# Design review: a nanobody against CbiX

The target is the cobalamin biosynthesis protein CbiX from Betaproteobacteria.

Target sequence: MVKKAIILFSHGARDPRWKEPIINVQKLIQAQNPEMIVELAFLELMSPTLSECIEDIISKEIYQMTLVPIFFGQGGHIREDLPKLLAACSQKYPQMDLTVKPAVGEDLGVLQAIAKYCTDQ

Starting nanobody sequence: QWQLVESGGGLVQAGGSLRLSCTASGFISSVDFIGWYRQTAGNEREWVAFIDSDGNTIYADSVKGRFTISRDNAKNTVYLQMNSLKPEDTAVYYCAAQIWIRYKPYYYWGQGTPVTVSS

Structure prediction before any mutation:
Amino acid sequence: MVKKAIILFSHGARDPRWKEPIINVQKLIQAQNPEMIVELAFLELMSPTLSECIEDIISKEIYQMTLVPIFFGQGGHIREDLPKLLAACSQKYPQMDLTVKPAVGEDLGVLQAIAKYCTDQ
Amino acid sequence: QWQLVESGGGLVQAGGSLRLSCTASGFISSVDFIGWYRQTAGNEREWVAFIDSDGNTIYADSVKGRFTISRDNAKNTVYLQMNSLKPEDTAVYYCAAQIWIRYKPYYYWGQGTPVTVSS
């Protein structure tokens, strides 16, 4: 069986509590998929960076990865920085099979859950 | 330190009910998730239902509305009430606990309890 990894990629912040909701998502995915590897990566201010995360996954001989950007909107970081980072990683690791999903804020199911949360008691 | 012992499996007619129990040697309130997986011959284990440390429950789509997970912290036991059973629910059911230590998941598995649903 080929091992696969999911990377939950978010901005990061100086306050370590920034990542707590993302860790909760990680735990849910991992519980439902115990044979999958679910890692966190950050653009700035927290470890690991995306490059460091990818390098660690590859050191475990895992080459199939799905990157999930944990962003609500498509600011400059998504449009400008992420493609450059991904291009650099793909050049460094040509054996890597990386799928990039749309940011979570673009998913209708996610938006419907937010709307429901806003009106639930 | 963790041991999980399942019970309650058996043979049941379609439409029937079974209640599975899982007794843990460690405190179930100390784990991040505890719950149930199932496995049919030749297939990967699939998750069924979990309870987190706060008591929140989650269910796989295939069992929502038919199965109910619950816990009794005093007895250190997790239950799976399986109603409206279908032949496709036939599987070995495993209790499992997930604990996160220093950002890494660790799993503890029971030995499994077989459930057969006859048509």
């Amino acid at each position: 069986m080929v091992k696969k990894a999911i990377i939950l990629f978010s901005h990061g912040a100086r306050d370590p509590r920034w990542k707590e909701p993302i860790i909760n998502v990680q735990k849910l995915i991992q519980a439902q998929n115990p044979e999958m590897i679910v890692e966190l990566a950050f653009l700035e201010l927290m470890s690991p960076t995306l490059s460091e995360c990818i390098e660690d996954i590859i050191s475990k001989e895992i080459y199939q990865m799905t990157l999930v950007p944990i962003f609500f909107g498509q600011g400059g970081h998504i449009r400008e920085d992420l493609p450059k980072l991904l291009a650099a990683c793909s050049q460094k690791y040509p054996q890597m099979d990386l799928t990039v999903k749309p940011a979570v804020g673009e998913d209708l199911g996610v938006l419907q859950a937010i709307a429901k949360y806003c009106t639930d008691q | 330190q963790w041991q999980l012992v399942e019970s309650g499996g058996g043979l049941v007619q379609a439409g029937g009910s079974l209640r599975l129990s899982c007794t843990a040697s460690g405190f179930i309130s100390s784990v991040d998730f505890i719950g149930w997986y199932r496995q049919t011959a030749g297939n990967e284990r699939e998750w069924v239902a979990f309870i987190d440390s706060d008591g929140n429950t989650i269910y796989a789509d295939s069992v929502k509305g038919r199965f109910t997970i619950s816990r009794d912290n005093a007895k250190n036991t997790v239950y799976l009430q399986m109603n409206s059973l279908k032949p496709e629910d036939t599987a070995v059911y495993y209790c499992a606990a997930q604990i996160w230590i220093r950002y890494k998941p660790y799993y503890y598995w029971g030995q499994g309890t077989p459930v057969t649903v006859s048509s």

All structures and outcomes here are computed predictions, and none has been confirmed by experiment.

## 1. Gln98Glu and Trp100Thr

Both mutations lie in the binder's CDR3 (numbering is sequential along each chain). Gln98 rests on target Ala31, and Trp100 covers target Gln26, Lys27 and Gln30. This candidate should bind far less tightly than its parent, the starting design. It has no reliable docking position, so lost aromatic surface and a charge beside alanine are only possible causes.

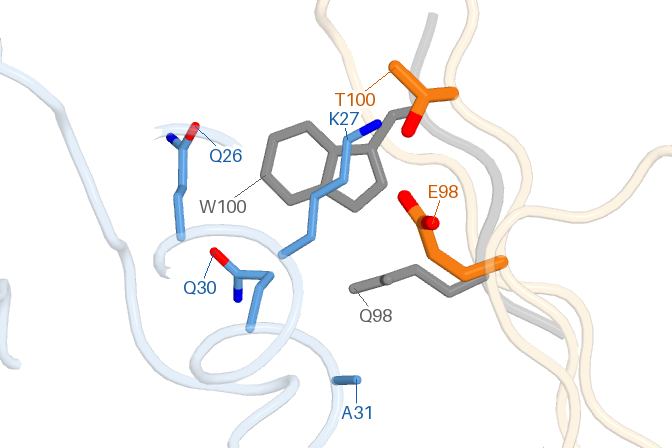
Gln98Glu and Trp100Thr on the parent's pose near target Gln26, Lys27, Gln30 and Ala31, with old side chains gray, new ones orange and target residues blue. In every panel, a dashed line is a polar contact in that particular model; some don't hold up in repeat predictions, and the text doesn't count them.

## 2. Pro105Asp and Tyr107Phe

In CDR3, Pro105 touches target Gln30, while Tyr107 hydrogen-bonds to that residue's backbone and lies against target Pro34. The predicted effect on the binder's hold is a large loosening. The complex cannot be modelled with confidence. Replacing proline may relax the loop, and phenylalanine lacks the bonding hydroxyl, but the two effects cannot be separated.

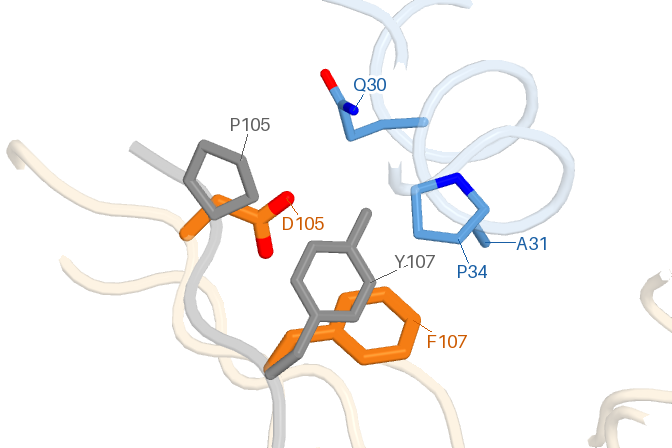
Pro105Asp and Tyr107Phe on the parent's pose, with target Gln30, Ala31 and Pro34.

## 3. Ile58Tyr and Tyr103Gly

Ile58 in CDR2 only grazes target Leu28 and Gln32, and Tyr103 in CDR3 makes no lasting contact. Predicted affinity is far higher than the parent's, and both mutations are carried forward. Tyr58 settles against target Leu28, and binder Lys104 now sits near the like-charged target Lys60. Better coverage of the leucine is a plausible reason, though glycine may also help by reshaping CDR3.

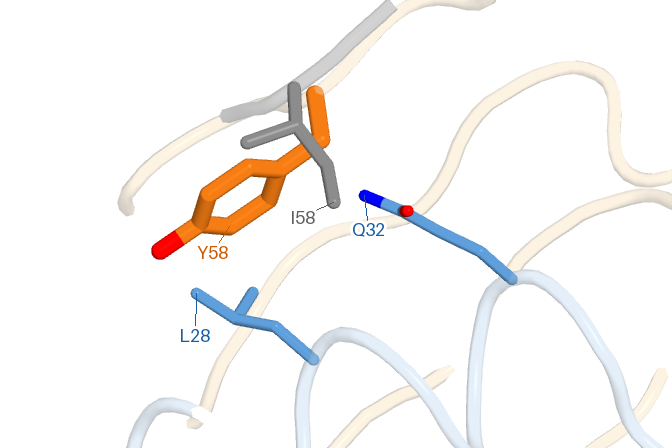
Ile58Tyr beside target Leu28 and Gln32.

## 4. Phe33Ser and Pro105Ser

Phe33 in CDR1 spans Lys27, Leu28 and Ala31 on the target helix, and binder Pro105 meets target Gln30. With two serines, the binder is expected to bind far less tightly. Ser105 still reaches Gln30, but Ser33 merely brushes Ala31. Losing the ring probably uncovers a nonpolar patch, and a more flexible CDR3 may add to the cost.

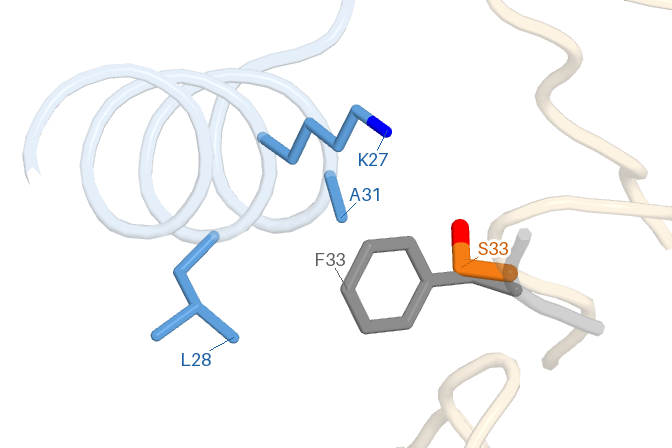
Phe33Ser facing target Lys27, Leu28 and Ala31.

## 5. Phe33Met and Pro105Leu

Nonpolar side chains now replace the same pair, Phe33 over target Lys27, Leu28 and Ala31, and Pro105 at target Gln30. This form is predicted to grip far less tightly. Both new residues keep those partners, and binder Lys104 leaves target Lys60, so the contacts do not explain the result. The shape or rigidity of the original rings may matter.

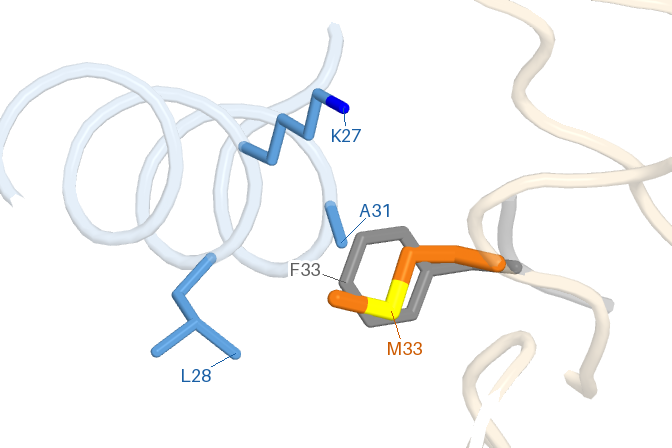
Phe33Met with target Lys27, Leu28 and Ala31.

## 6. Trp100Tyr and Lys104Phe

Binder Trp100 lies across target Gln26, Lys27 and Gln30, and binder Lys104 is close to target Lys60. If tested, this candidate should come out far behind the parent. Its placement on the target is uncertain. Any relief of charge repulsion seems outweighed by the smaller ring at 100, the new ring at 104, or both.

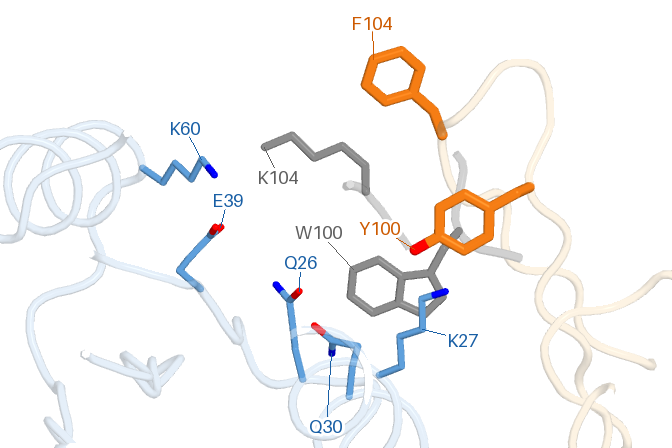
Trp100Tyr and Lys104Phe on the parent's pose, with target Gln26, Lys27, Gln30, Glu39 and Lys60.

## 7. Phe33Trp and Gln98Phe

Binder Phe33 and Gln98 both touch target Ala31, with Phe33 also covering target Lys27 and Leu28. The double variant should bind far less tightly than the parent. No dependable binding mode emerges. Two enlarged side chains converging on one alanine could crowd the helix away.

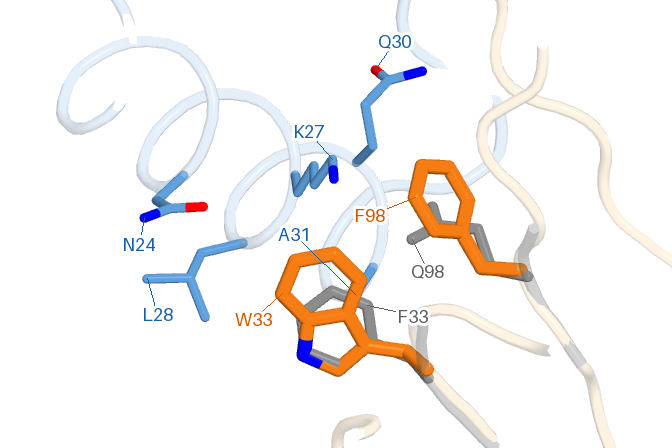
Phe33Trp and Gln98Phe near target Asn24, Lys27, Leu28, Gln30 and Ala31.

## 8. Tyr58Trp

This mutation enlarges the CDR2 ring resting on target Leu28. The modelled hold is neither appreciably tighter nor looser, and the parent keeps Tyr58. Tryptophan meets the same leucine, while binder Lys104 moves away from target Lys60. Either aromatic appears large enough to reach this nonpolar spot.

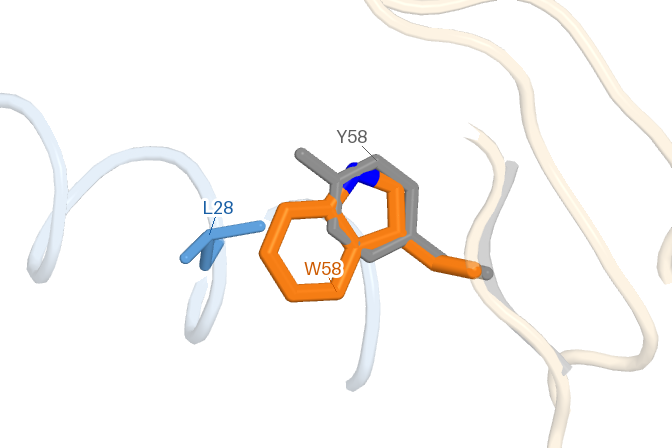
Tyr58Trp beside target Leu28.

## 9. Gln98Val

A short, branched residue replaces the CDR3 glutamine that contacts target Ala31. Computed affinity is higher, and this candidate becomes the parent. Val98 has no consistent target contact, so direct packing does not explain the gain. Valine may steady the base of the loop or spare the cost of burying a polar amide.

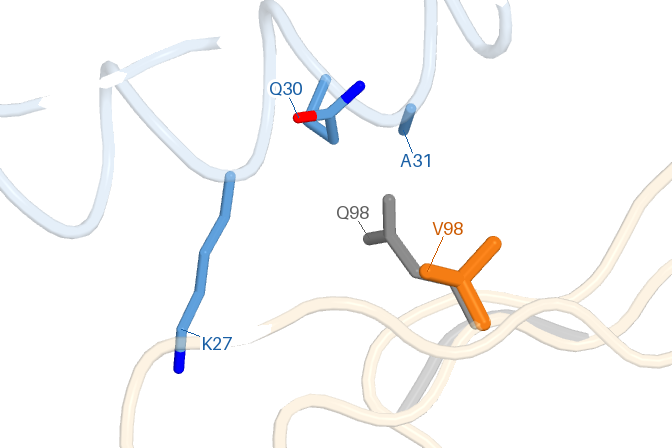
Gln98Val near target Lys27, Gln30 and Ala31.

## 10. Tyr107Ile

Binder Tyr107 hydrogen-bonds to the backbone of target Gln30 and leans on target Pro34. With isoleucine, the binder is expected to bind less tightly. Ile107 keeps the proline contact but cannot form the hydrogen bond, a likely cost in this parent. In the framework, Tyr37 gains packing against target Ala31, and Glu44 loses it against target Glu35.

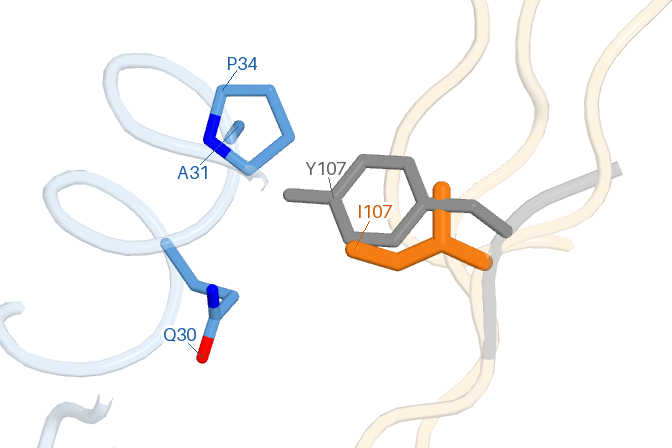
Tyr107Ile with target Gln30, Ala31 and Pro34.

## 11. Phe50Leu and Tyr107Ile

The same mutation of Tyr107, partner to target Gln30 and Pro34, is paired with one at CDR2 Phe50, which touches target Ala31 and Gln32. This form is predicted to grip more tightly, and both mutations are carried forward.

Leu50 contacts only Ala31, Ile107 stays on Pro34, and binder Val98 now reaches Ala31. Since Phe50Leu is the only difference from candidate 10, it earns the credit in this background. The smaller residue may let the helix seat more closely.

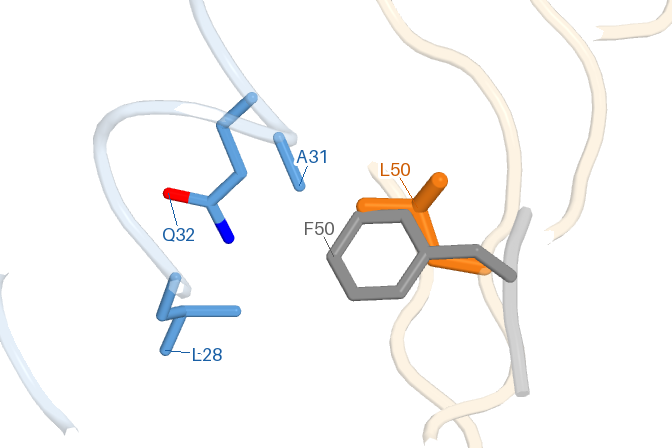
Phe50Leu beside target Leu28, Ala31 and Gln32.

## 12. Leu50Phe and Trp100Phe

Binder Leu50 sits on target Ala31, and Trp100 covers target Gln26, Lys27 and Gln30. In a test, this candidate should fall far behind the parent. Phe50 spreads across target Leu28, Ala31 and Gln32, but Phe100 misses Gln26. Binder Val98 loses Ala31, and binder Glu44 approaches the like-charged target Glu35. Undoing Phe50Leu probably accounts for some of the loss, and the smaller ring at 100 may deepen it.

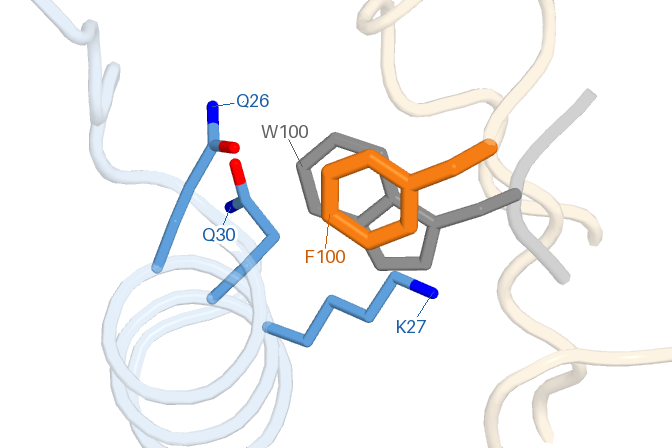
Trp100Phe against target Gln26, Lys27 and Gln30.

## 13. Trp100Tyr

Here only the CDR3 tryptophan over target Gln26, Lys27 and Gln30 changes. The variant should bind far less tightly than the parent. Tyr100 keeps Lys27 and Gln30 and adds a hydrogen bond to the Lys27 backbone, yet it loses Gln26, and binder Val98 slips off target Ala31. The broad indole surface appears to be worth more than the added bond.

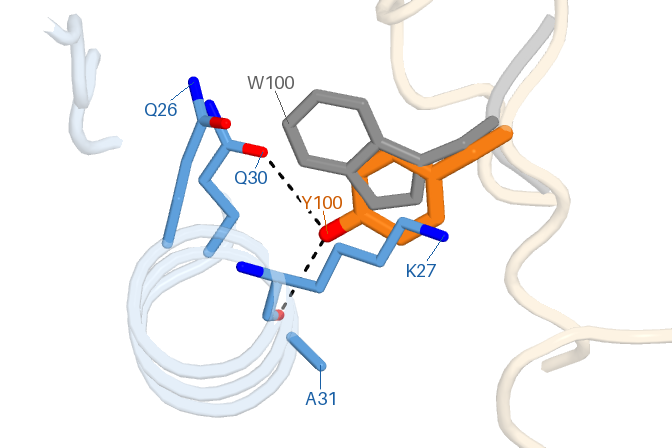
Trp100Tyr with target Gln26, Lys27, Gln30 and Ala31.

## 14. Asp32Ser and Phe33Trp

In CDR1, Asp32 forms a salt bridge with target Lys27, and Phe33 covers target Lys27, Leu28 and Ala31. The expected result is a far looser hold. No trustworthy complex is obtained. Serine cannot supply the charge, and tryptophan may be too bulky, as candidate 7 also suggests, but neither mutation is tested alone.

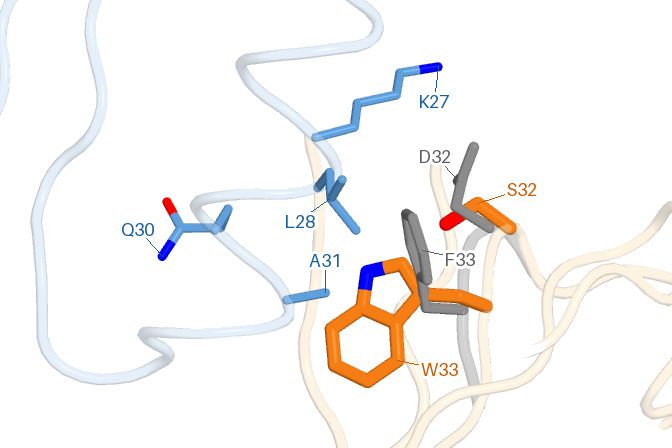
Asp32Ser and Phe33Trp on the parent's pose, with target Lys27, Leu28, Gln30 and Ala31.

## 15. Phe33Lys

A flexible, positively charged chain replaces the binder ring lying on target Lys27, Leu28 and Ala31. Predicted affinity is far lower than the parent's. The binder finds no convincing position, so the reason is inferred: lysine would put a charge on a nonpolar patch, next to the target's own lysine.

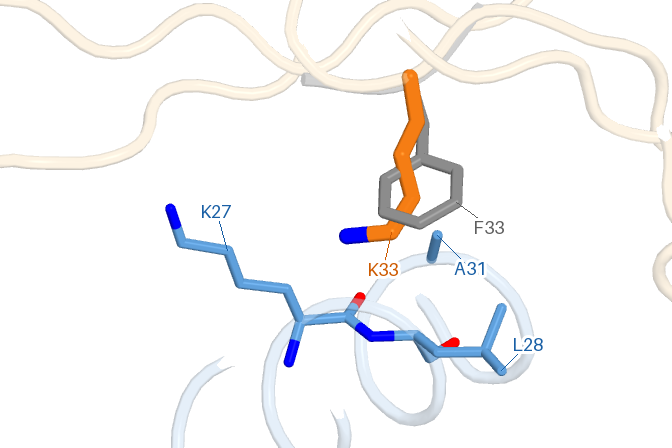
Phe33Lys on the parent's pose, with target Lys27, Leu28 and Ala31.

## 16. Asp32Tyr and Phe33Met

Binder Asp32 pairs with target Lys27, while Phe33 contacts that lysine and target Leu28 and Ala31. With these mutations, the binder is expected to bind less tightly. Tyr32 trades the salt bridge for packing against Lys27, and Met33 only skims Leu28 and Ala31. The tyrosine may partly make up for the missing phenyl ring, though its contribution is not isolated.

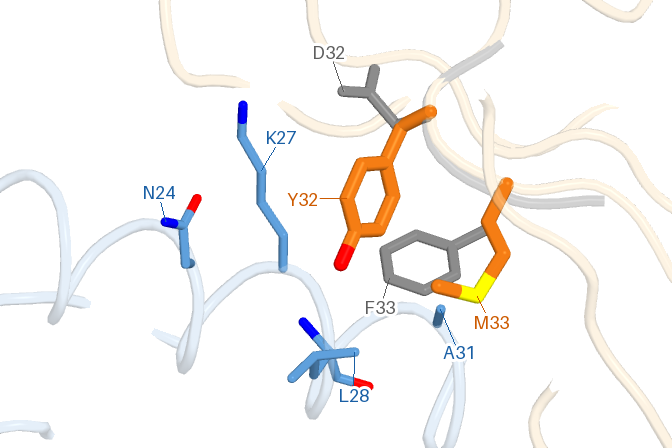
Asp32Tyr and Phe33Met near target Asn24, Lys27, Leu28 and Ala31.

## 17. Leu50Met and Trp100Ala

Binder Leu50 touches target Ala31, and Trp100 spans target Gln26, Lys27 and Gln30. This form is modelled to grip far less tightly. Met50 reaches target Ala31 and Gln32, but Ala100 hardly meets Lys27, and binder Tyr58 loses target Leu28. Added packing by binder Asp32 and Glu44 does not compensate. Given candidate 13, removal of the indole is the likelier cause.

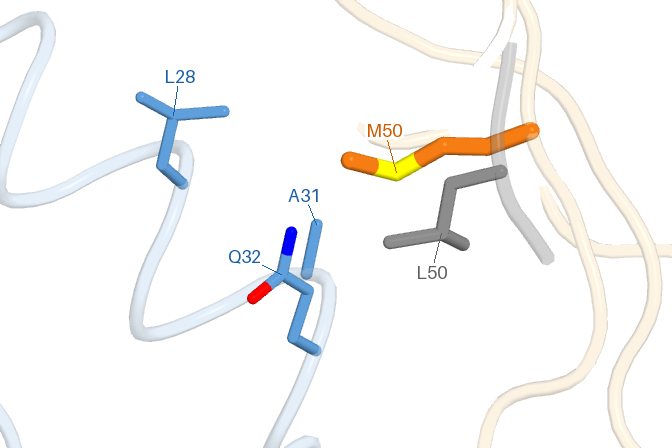
Leu50Met beside target Leu28, Ala31 and Gln32.

## 18. Phe33Leu and Pro105Gly

Both binder residues shrink: Phe33 on target Lys27, Leu28 and Ala31, and Pro105 on target Gln30. If tested, the candidate should trail the parent by a wide margin. Leu33 misses Leu28 and Gly105 keeps no stable contact, although binder Asp32 adds packing against Lys27. Thinner coverage of the helix and a more mobile CDR3 could both contribute.

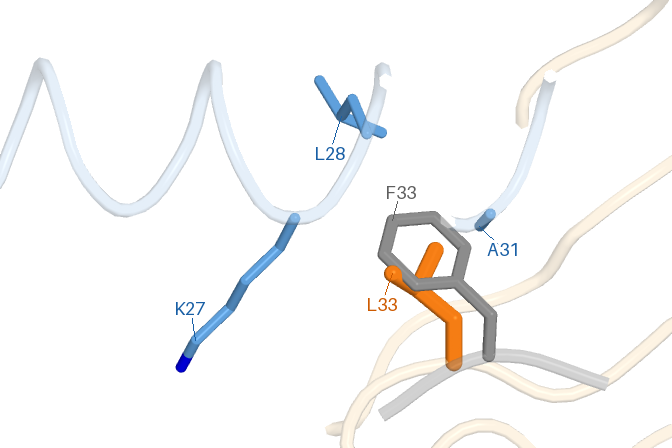
Phe33Leu facing target Lys27, Leu28 and Ala31.

## 19. Tyr58Thr and Pro105Ala

Binder Tyr58 rests on target Leu28, and Pro105 on target Gln30. This variant should bind far less tightly than the parent. Ala105 still touches Gln30, but Thr58 has no persistent partner. Threonine is probably too short to cover the leucine, and losing proline's constraint may also count.

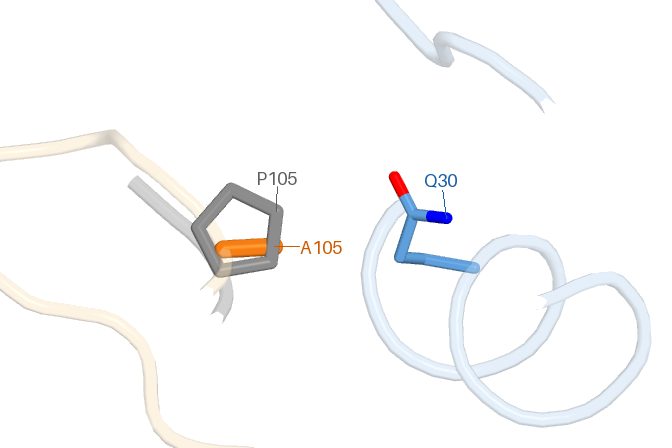
Pro105Ala beside target Gln30.

## The resulting design

Candidate 11 is the best overall, carrying Phe50Leu, Ile58Tyr, Gln98Val, Tyr103Gly and Tyr107Ile. It is predicted to bind far more tightly than the start, and its interface is modelled with confidence.

Final sequence: QWQLVESGGGLVQAGGSLRLSCTASGFISSVDFIGWYRQTAGNEREWVALIDSDGNTYYADSVKGRFTISRDNAKNTVYLQMNSLKPEDTAVYYCAAVIWIRGKPYIYWGQGTPVTVSS

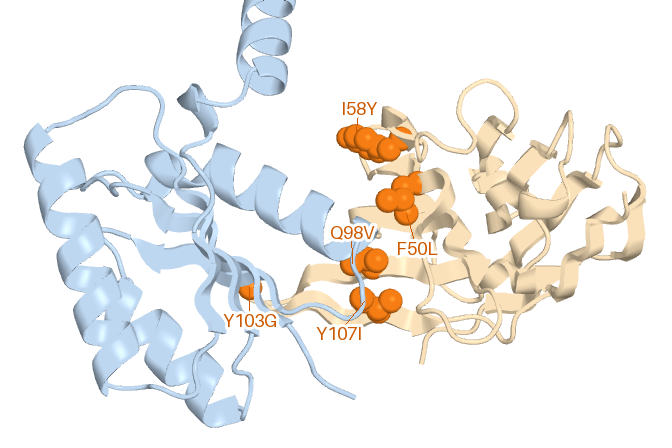
The final complex, with the target pale blue, the binder pale orange and side chains that differ from the start as orange spheres.

## What CbiX wants from a binder

The predictions favor closely fitted, largely nonpolar coverage of the target helix from Gln26 to Gln32, extending to Pro34 in the following loop. The clearest preferences are binder Trp100, across target Gln26, Lys27 and Gln30, and binder Phe33, across target Lys27, Leu28 and Ala31. Every candidate that replaces either is predicted to bind more weakly.

Around target Ala31, the predictions favor compact aliphatic residues, namely binder Leu50 and Val98. Target Leu28 appears to suit an aromatic at binder position 58, with tyrosine and tryptophan about equal. Binder Pro105 and the salt-bridging Asp32 look worth keeping, although they change only in pairs with other mutations.

Framework Tyr37, Trp47 and Trp109 complete the contact from target Ala31 to Pro34 and remain untested. Binder Ile107 also meets Pro34, but it is unfavorable when introduced alone, and Tyr107 with Leu50 is untried. The predictions argue against shrinking the ring at binder position 100, placing lysine at 33, or enlarging 33 and 98 together.